# Refining a Nanobody Against a BRCT Domain, One Candidate at a Time

## The surface being covered

The target is the BRCT domain of a DNA ligase from Azobacteroides pseudotrichonymphae. The binder, a nanobody, lies across a mixed patch of it. In the middle are strand residues, with two isoleucines among them. On one side is a helix that offers a leucine and a glutamine, and on the other a helix that opens with acidic residues. Small loop residues fill the gaps between. A binder here needs greasy contacts, hydrogen bonds and some care with charge, all at close quarters.

Target sequence: FIDNKLAGKTFIISGIFRKYSRDKYKELIENNGGKNVSSLSAKTDFILSGVNMGPVKLIKAQRFGIKIISEDEFLKMIE

Starting nanobody sequence: QVQLVESGGGLVQPGRSLRLSCAASGYIVSLITNAWYRQAPGKQRELVASIYTSGSTKYADSVKGRFTISRDNGKNTVYLQMNSLKPEDTAVYYCNVLNGGYWGQGTQVTVSS

Modelled complex:
């Protein structure tokens, strides 16, 4: 089943995570109706960030007004 | 460049209150999850409180009902209000973004009679 909690939302996955793998987070995004994208653009809704996200990507996200969420915040969004 | 500067720590008696501030530059506090961590001597750094981009919050069980995390987007600052302080709250308190990607220098809180 696909839940629609993230319907129409696009995510960049960046960095190293504590609870789940990057592949698991891709699966969680897609199973909840979201889309994992490979390139940051002004159309990106969220960056799901672990550790090691570099300052260049942070600056670019801030210029586009993109929300940068932790794995705790992401998991709360999907239950 | 990203900078996080903590302030507001000090020595206080049990039962008293302190308010910590984290002045942020190089990023917008409302667009990123912010957190407070603490580290007591000889212990691992532990999460105290988070404020999510949505505005919702999460607290460690040991501080629920006593501590409140908040932010002032106009001042680009994150706060930790610490009420009913206990000796067990003695630690260096750090603000943090990006799951440990950026840290402040820390501010010492000592709760002692």
């Amino acid at each position: 089943f696909i839940d629609n909690k993230l319907a129409g939302k696009t995510f960049i996955i960046s960095g190293i995570f504590r609870k789940y793998s990057r592949d698991k987070y891709k699966e969680l995004i897609e199973n909840n109706g979201g889309k994992n994208v490979s390139s940051l653009s002004a159309k990106t809704d969220f960056i799901l960030s672990g550790v090691n996200m570099g300052p260049v990507k942070l600056i670019k996200a801030q210029r586009f007004g993109i929300k940068i969420i932790s794995e705790d915040e992401f998991l709360k969004m999907i239950e | 460049q990203v900078q996080l500067v903590e302030s507001g720590g000090g020595l206080v008696q049990p039962g008293r209150s302190l308010r910590l501030s984290c002045a942020a530059s190089g990023y917008i506090v409302s667009l990123i999850t912010n957190a407070w961590y603490r580290q007591a001597p000889g212990k691992q750094r532990e999460l105290v409180a988070s404020i999510y981009t949505s505005g919702s919050t999460k607290y460690a069980d040991s501080v629920k009902g006593r501590f409140t995390i908040s932010r002032d987007n106009g001042k680009n600052t994150v706060y930790l209000q610490m009420n009913s302080l206990k000796p067990e709250d003695t630690a260096v308190y750090y603000c943090n973004v990006l799951n440990g990607g950026y840290w402040g220098q820390g501010t010492q809180v000592t709760v002692s009679s």

Residues are numbered sequentially along each chain as shown. Structures and outcomes alike are computed, not measured: every effect described below is read from the interface score of a structure prediction model.

The starting nanobody used all three of its binding loops. In the first, Ile28 met the target's Gln62, Leu31 and Ile32 lay near Gly65 and Ile68, and Thr33 bonded to Ile68, Ser70 and Glu73. In the second, Tyr52 and Thr53 covered the acidic helix, while Lys58 formed a salt bridge with Asp72. In the third, Leu98, Asn99 and Tyr102 reached Met53, the Ser49 to Val51 stretch and Leu58. This was the first working design. Each candidate changed one or two residues of the working design and was compared with it.

## The second loop and the acidic helix

The first candidate put histidine in place of Tyr52 and histidine in place of Thr53. It was a far poorer predicted binder, so the working design stood. Tyr52 had rested against the target's Asp72, Glu73 and Lys76. Thr53 had touched Lys67, Ile69 and Glu73, and had bonded to Glu73 through both its backbone and its side chain. With two histidines, the model could not place the binder with confidence. One possible reason is that histidine is bulkier than threonine in a closely packed spot.

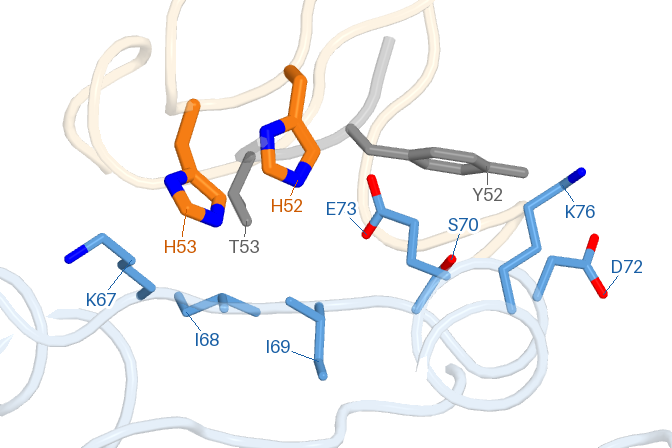
Histidine in place of Tyr52 and of Thr53, near the target's Asp72, Glu73 and Lys76, with the old side chains in gray, the new ones in orange and the target's residues in blue. In every panel, a dashed line is a polar contact in that particular model; the text follows the consensus of the predictions, so the two can differ.

The next candidate combined asparagine in place of Tyr27 with asparagine in place of Thr53. By the score it was far inferior, and it was set aside. Tyr27, in the first loop, had made only slight contact with the target's Leu58 and Gln62, whereas Thr53 was bonded to Glu73. No trustworthy pose came back, so the new contacts are unknown. Asparagine is polar like threonine but lacks its methyl group, which may have mattered beside Ile69.

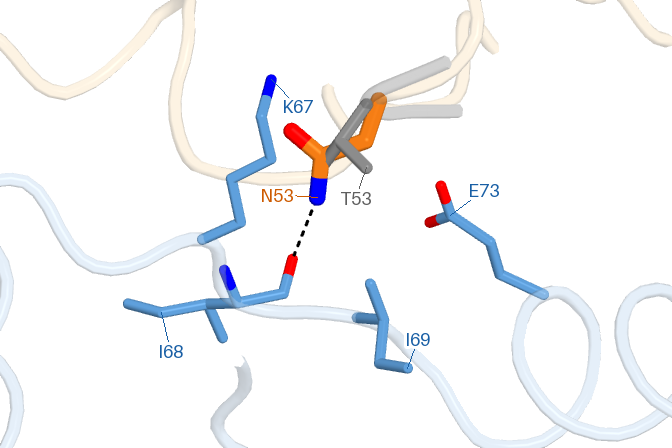
Asparagine in place of Thr53, beside the target's Lys67, Ile69 and Glu73.

Threonine in place of Leu31 and glycine in place of Tyr52 came next. This pair too made a far poorer predicted binder, and the working design was kept. Leu31 had sat against the target's Gly65 and shared a backbone-to-backbone hydrogen bond with Ile68. Tyr52 had covered part of the acidic helix. Again the binding pose was not predicted confidently. Glycine has no side chain with which to replace tyrosine's broad contact, a likely part of the loss.

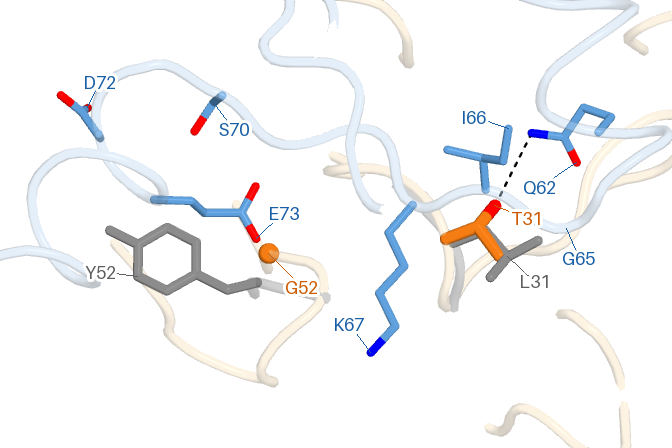
Threonine in place of Leu31 and glycine in place of Tyr52, near the target's Gly65, Asp72 and Glu73.

## Aromatic side chains at the rim

Another candidate carried tyrosine in place of Ser54 and phenylalanine in place of Gly100. It was inferior by the score, though not drastically, and was not carried forward. Ser54 had offered a backbone hydrogen bond to the target's Glu73, and Gly100 had hardly met Val51. The new Tyr54 lay against Phe46 and Met77, and Phe100 against Met53 and Leu58. Leu98 also gained contact with Ser70. Meanwhile Thr33 lost its bond to the backbone of Ser70 and its packing there, and Tyr52 lost Lys76. The added aromatic contacts apparently did not repay those losses.

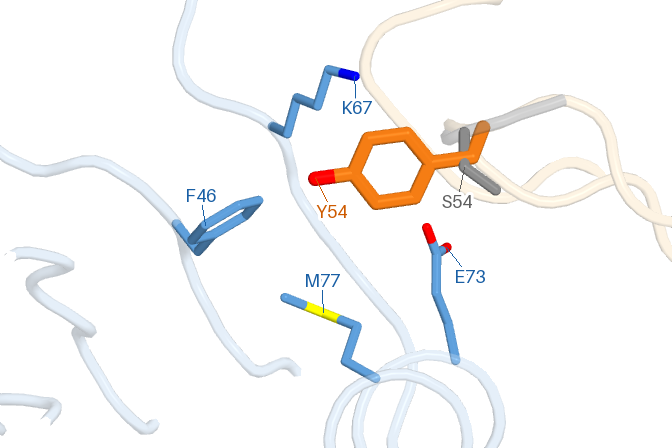
Tyrosine in place of Ser54, near the target's Phe46, Glu73 and Met77.

Phenylalanine in place of Tyr27 was then tried together with leucine in place of Tyr52. The result was a poorer predicted binder, by a plain margin, and the working design remained. Phe27 settled against the target's Gln62, a firmer contact than Tyr27 had made, and Leu31 gained Lys67. Leu52, however, kept only Glu73 of Tyr52's three neighbors, and Thr33 lost its bond to the backbone of Ser70. Leucine is smaller than tyrosine and not aromatic, which probably explains its narrower reach.

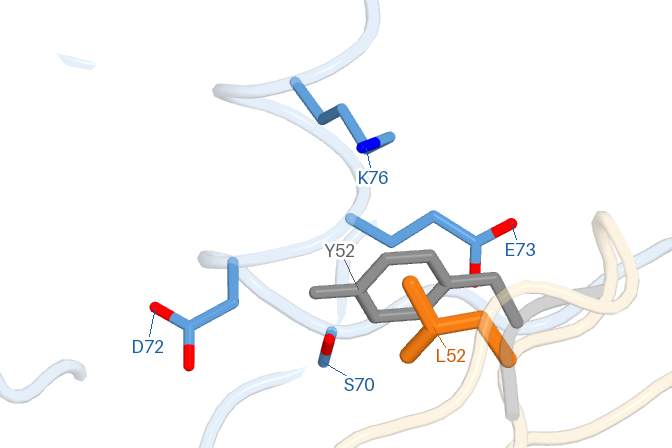
Leucine in place of Tyr52, near the target's Asp72, Glu73 and Lys76.

The following candidate had asparagine in place of Tyr52 and lysine in place of Tyr102. It scored as far inferior and was dropped. Tyr52 had served the acidic helix, and Tyr102, in the third loop, had rested on the target's Leu58. The model gave no reliable pose for the pair. Both replacements gave up an aromatic ring, and a charged lysine is probably a poor partner for a leucine.

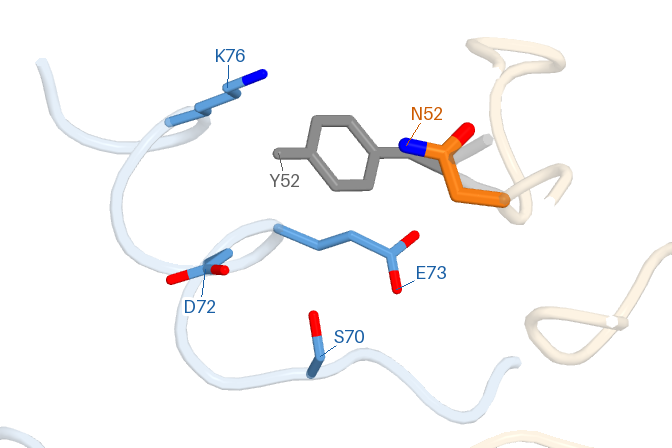
Asparagine in place of Tyr52, near the target's Asp72, Glu73 and Lys76.

## Where the first loop meets the central strand

Phenylalanine in place of Leu31 was paired with glutamine in place of Thr53. This candidate was a far poorer predicted binder, leaving the working design as it was. Leu31 had its place by the target's Gly65 and Ile68, and Thr53 its bonds to Glu73. Neither new side chain could be placed with confidence. Both are larger than the ones they replaced, so crowding is a reasonable guess.

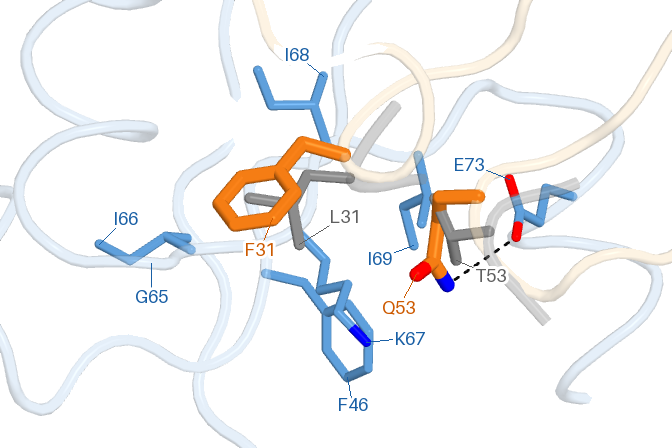
Phenylalanine in place of Leu31 and glutamine in place of Thr53, near the target's Gly65, Ile68 and Glu73.

Glutamine in place of Ile32 and phenylalanine in place of Asn99 formed the next candidate, which was far inferior by the score and went no further. Here the pose could be read. Gln32 still touched the target's Ile68, as Ile32 had. Asn99 had bonded through its side chain to the backbone of Ser49 and lain against Gly50 and Val51; Phe99 lay against Ile68 instead. Leu31 gained Lys67, but Thr33 lost its backbone-to-backbone bond with Ile68 and all its contact with Ser70. The bulk of phenylalanine may have displaced the loops, though the pair cannot be separated.

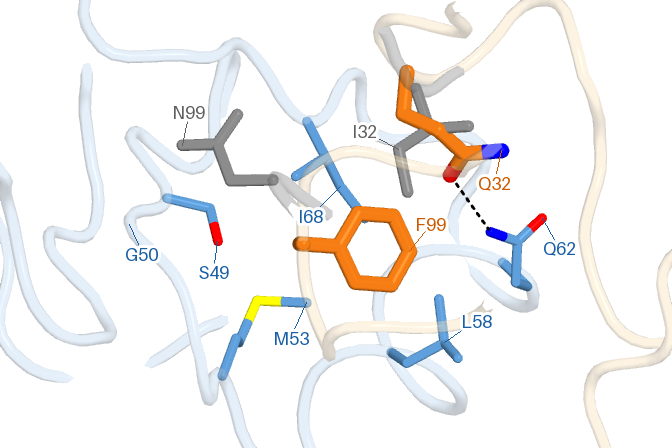
Glutamine in place of Ile32 and phenylalanine in place of Asn99, near the target's Ser49, Gly50 and Ile68, with the old binder laid onto the new pose.

A further candidate returned to the second loop, with arginine in place of Tyr52 and glutamine in place of Thr53. It proved a far poorer predicted binder, and the working design held. Arginine's positive charge might seem suited to the target's Asp72 and Glu73, the residues Tyr52 had covered, yet no dependable pose emerged. Opposite charge was evidently not enough to offset the loss of tyrosine and threonine together.

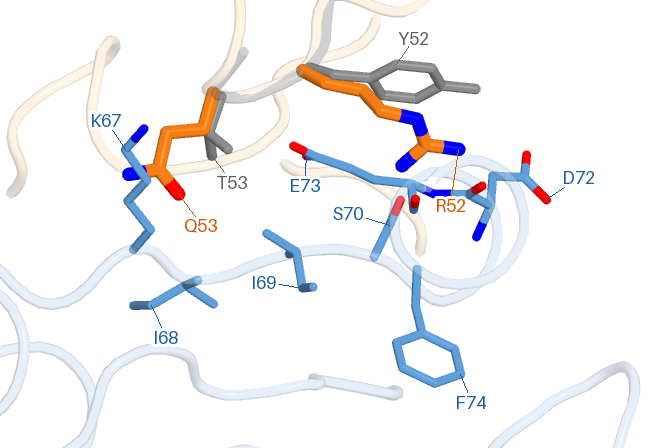
Arginine in place of Tyr52 and glutamine in place of Thr53, near the target's Asp72 and Glu73, with the variant laid onto the earlier design's pose.

Asparagine in place of Thr33 was tested alone. By the score this one replacement was far inferior, and Thr33 was retained. Thr33 had done several jobs at once: a backbone-to-backbone bond with the target's Ile68, a side-chain bond to the backbone of Ser70, packing on Ser70 and a bond to Glu73. With asparagine, the model lost confidence in the pose. Asparagine is also polar, so polarity alone does not seem to be what this spot needs; threonine's compact shape may matter too.

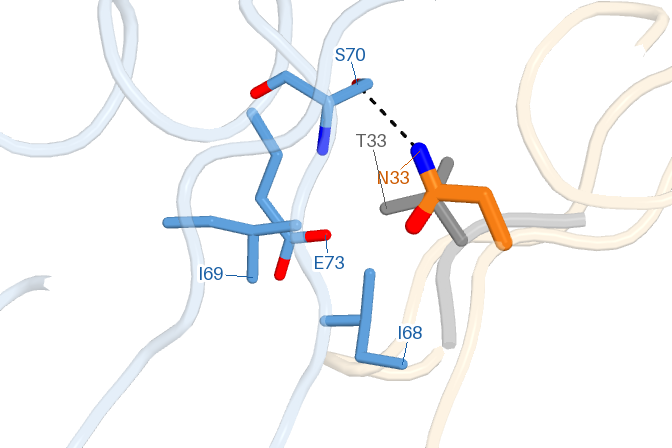
Asparagine in place of Thr33, near the target's Ile68, Ser70 and Glu73.

Glutamine in place of Leu31 was joined with asparagine in place of Tyr52. The pair made a far poorer predicted binder, and neither replacement was kept. The contacts at stake were Leu31's with the target's Gly65 and Ile68, and Tyr52's with the acidic helix. Once more there was no pose to rely on. Both replacements put a polar side chain where a largely hydrophobic one had been, which is a plausible cause.

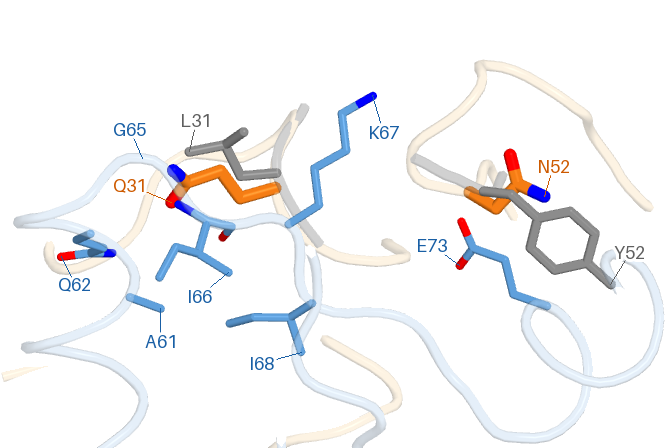
Glutamine in place of Leu31 and asparagine in place of Tyr52, near the target's Gly65, Ile68 and Glu73.

## The third loop beside Ser49 and Gly50

Glycine in place of Asn99 was a single replacement. It was a better predicted binder and became the new working design. Asn99's bond to the backbone of the target's Ser49 disappeared, as did its packing on Gly50 and Val51. In exchange, the backbone of Gly99 bonded to Arg18, Leu98 gained Ser49 and Ile68, and the side chain of Tyr102 bonded to the backbone of Met53. Removing a side chain here probably let its neighbors settle closer.

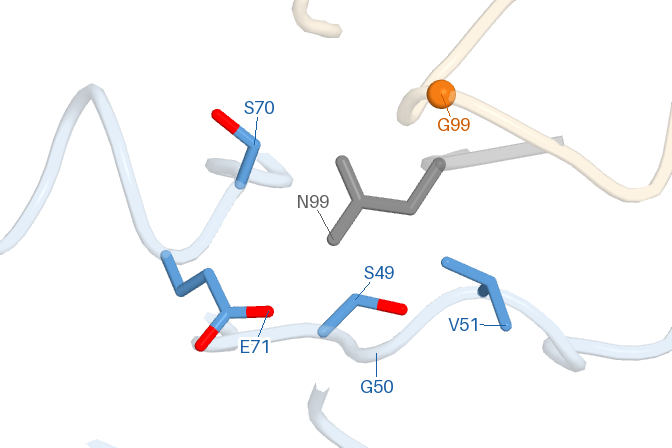
Glycine in place of Asn99, near the target's Ser49, Gly50 and Val51.

Arginine in place of Gly99 was tried next, again alone. It was far inferior by the score, and glycine stayed. Gly99 had offered the target's Arg18 a backbone hydrogen bond; for Arg99 no convincing pose was found. A long, positively charged side chain near another arginine was probably unwelcome.

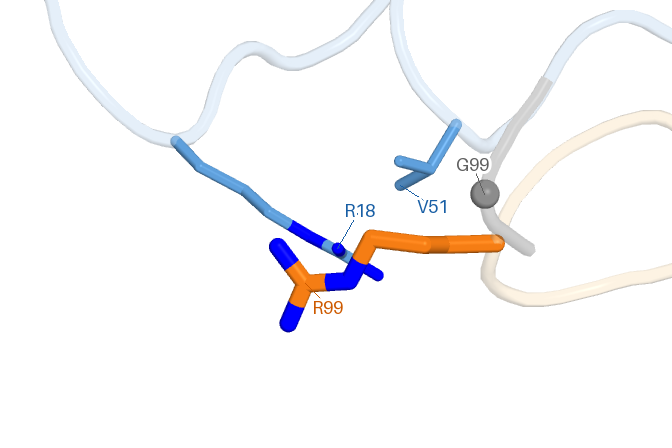
Arginine in place of Gly99, near the target's Arg18 and Val51, with the variant laid onto the earlier design's pose.

Threonine in place of Ile28 and alanine in place of Leu98 arrived together. The candidate was superior by the score, and both replacements were carried forward. Thr28 kept the backbone bond to the target's Gln62 but not Ile28's packing, which Tyr27 took up. Ala98 gave up Ser49 and Met53, held on to Ile68 and gained Ser70. The backbone of Gly99 now bonded to Ser49 and to the backbone of Asn52, while Tyr102 lost its bond to Met53. A smaller residue at 98 may have let the loop sit closer, but the two replacements were never tested apart.

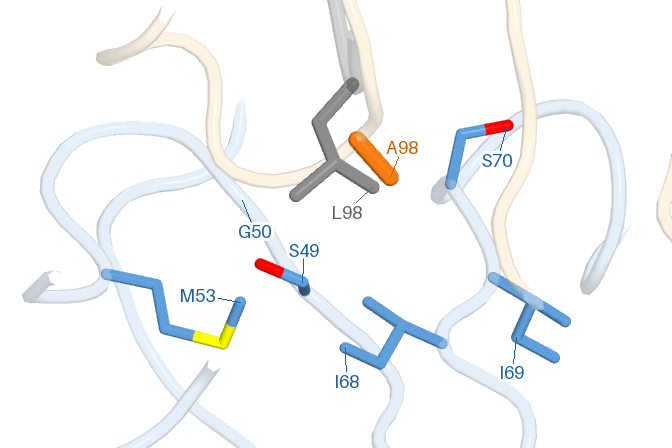
Alanine in place of Leu98, near the target's Ser49, Met53, Ile68 and Ser70.

Glutamate in place of Thr33 was combined with glutamate in place of Gly99. This was a poorer predicted binder, and the working design did not change. Glu33 kept only a bond to the target's Ser70. Glu99 formed a salt bridge with Arg18 and touched Val51, but it also came close to Asp72, which carries the same charge. Leu31 gained Gln62 and the backbone of Ser54 bonded to Glu73, while Thr53 lost Ile69 and Ala98 lost both Ile68 and Ser70. Added negative charge near an acidic helix is a likely drawback, one salt bridge notwithstanding.

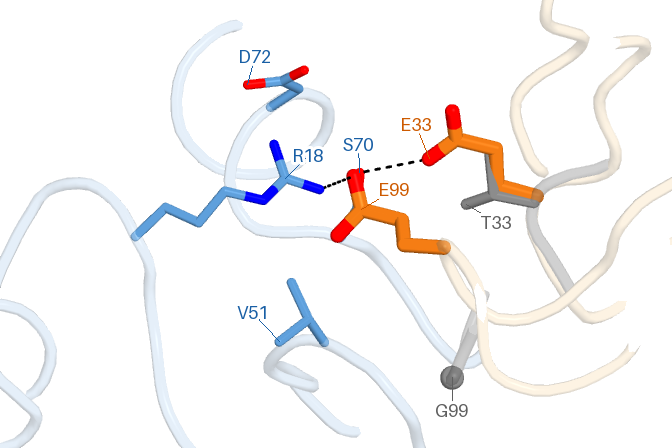
Glutamate in place of Thr33 and of Gly99, near the target's Arg18, Ser70 and Asp72, with the old binder laid onto the new pose.

Serine in place of Leu31 and proline in place of Ala98 followed. The score made this candidate far inferior, and it was rejected. Yet Pro98 touched the target's Ile68 and Ser70 just as Ala98 had, and Ser31 kept the backbone bond with Ile68 while adding one to Gln62. Only Leu31's packing on Gly65 was lost. These contacts do not account for so large a drop.

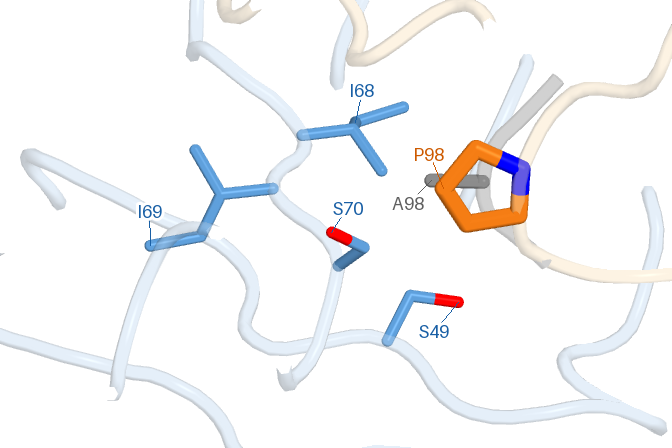
Proline in place of Ala98, near the target's Ser49, Ile68 and Ser70.

Leucine in place of Gly99 was tested by itself. It was a far poorer predicted binder, and Gly99 was kept. Leu99 only grazed the target's Ser49, Gly50 and Val51, and both of Gly99's backbone bonds vanished. Thr33 lost its bond to the backbone of Ser70, and Ala98 lost Ile68. Tyr52 gained Asp72 and the backbone of Ser54 bonded to Glu73, without making up the difference. Leucine is uncharged, so size is the likelier problem.

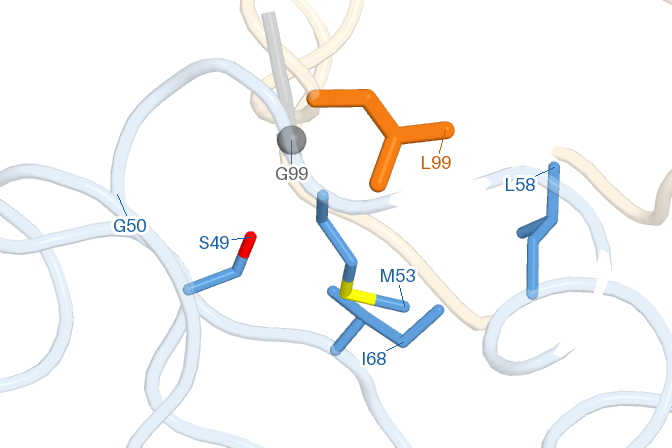
Leucine in place of Gly99, near the target's Ser49, Gly50, Met53 and Ile68.

## The finished interface

The overall best was the working design with threonine at 28, alanine at 98 and glycine at 99. It was a far better predicted binder than the starting nanobody, with a confidently predicted interface.

Final nanobody sequence: QVQLVESGGGLVQPGRSLRLSCAASGYTVSLITNAWYRQAPGKQRELVASIYTSGSTKYADSVKGRFTISRDNGKNTVYLQMNSLKPEDTAVYYCNVAGGGYWGQGTQVTVSS

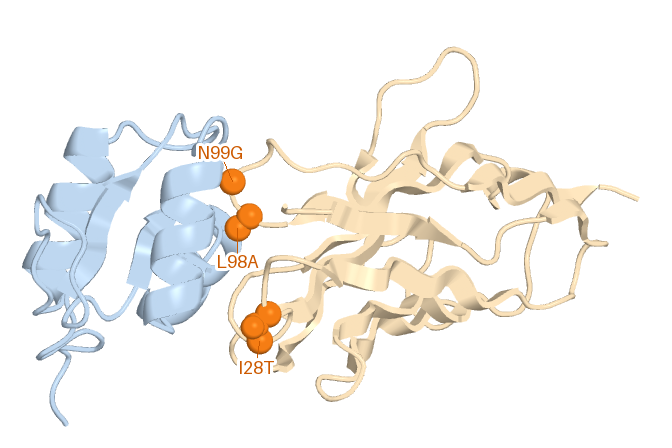
The whole final complex, with the target in pale blue, the binder in pale orange and the side chains that differ from the start as orange spheres.

## What this target wants from a binder

The predictions favored a small, flexible residue at binder position 99, beside the target's Ser49 and Gly50. This is the best-supported lesson: glycine improved on asparagine by itself, and arginine and leucine each failed by themselves. Glutamate and phenylalanine also fared badly there, though in company. At 98, alanine did well alongside threonine at 28, but their shares in the gain are unknown.

Threonine was favored at 33, where it served Ile68, Ser70 and Glu73 together. Asparagine alone was enough to undo the prediction, and glutamate fared poorly as part of a pair.

The remaining lessons are less certain, because those positions were changed only in pairs. At 52, an aromatic tyrosine over the acidic helix outlasted histidine, glycine, leucine, asparagine and arginine. At 53, compact threonine, bonded to Glu73, outlasted histidine, asparagine and glutamine. At 31, leucine by Gly65 and Ile68 outlasted smaller, polar and aromatic replacements alike. Tyr102 on Leu58 and Ile32 on Ile68 look worth keeping, on the evidence of one paired candidate each. Lys58, with its salt bridge to Asp72, was never varied.

What the predictions advise against is bulk at 99, extra negative charge near Asp72 and Glu73, and new contacts at the rim bought at the expense of Thr33.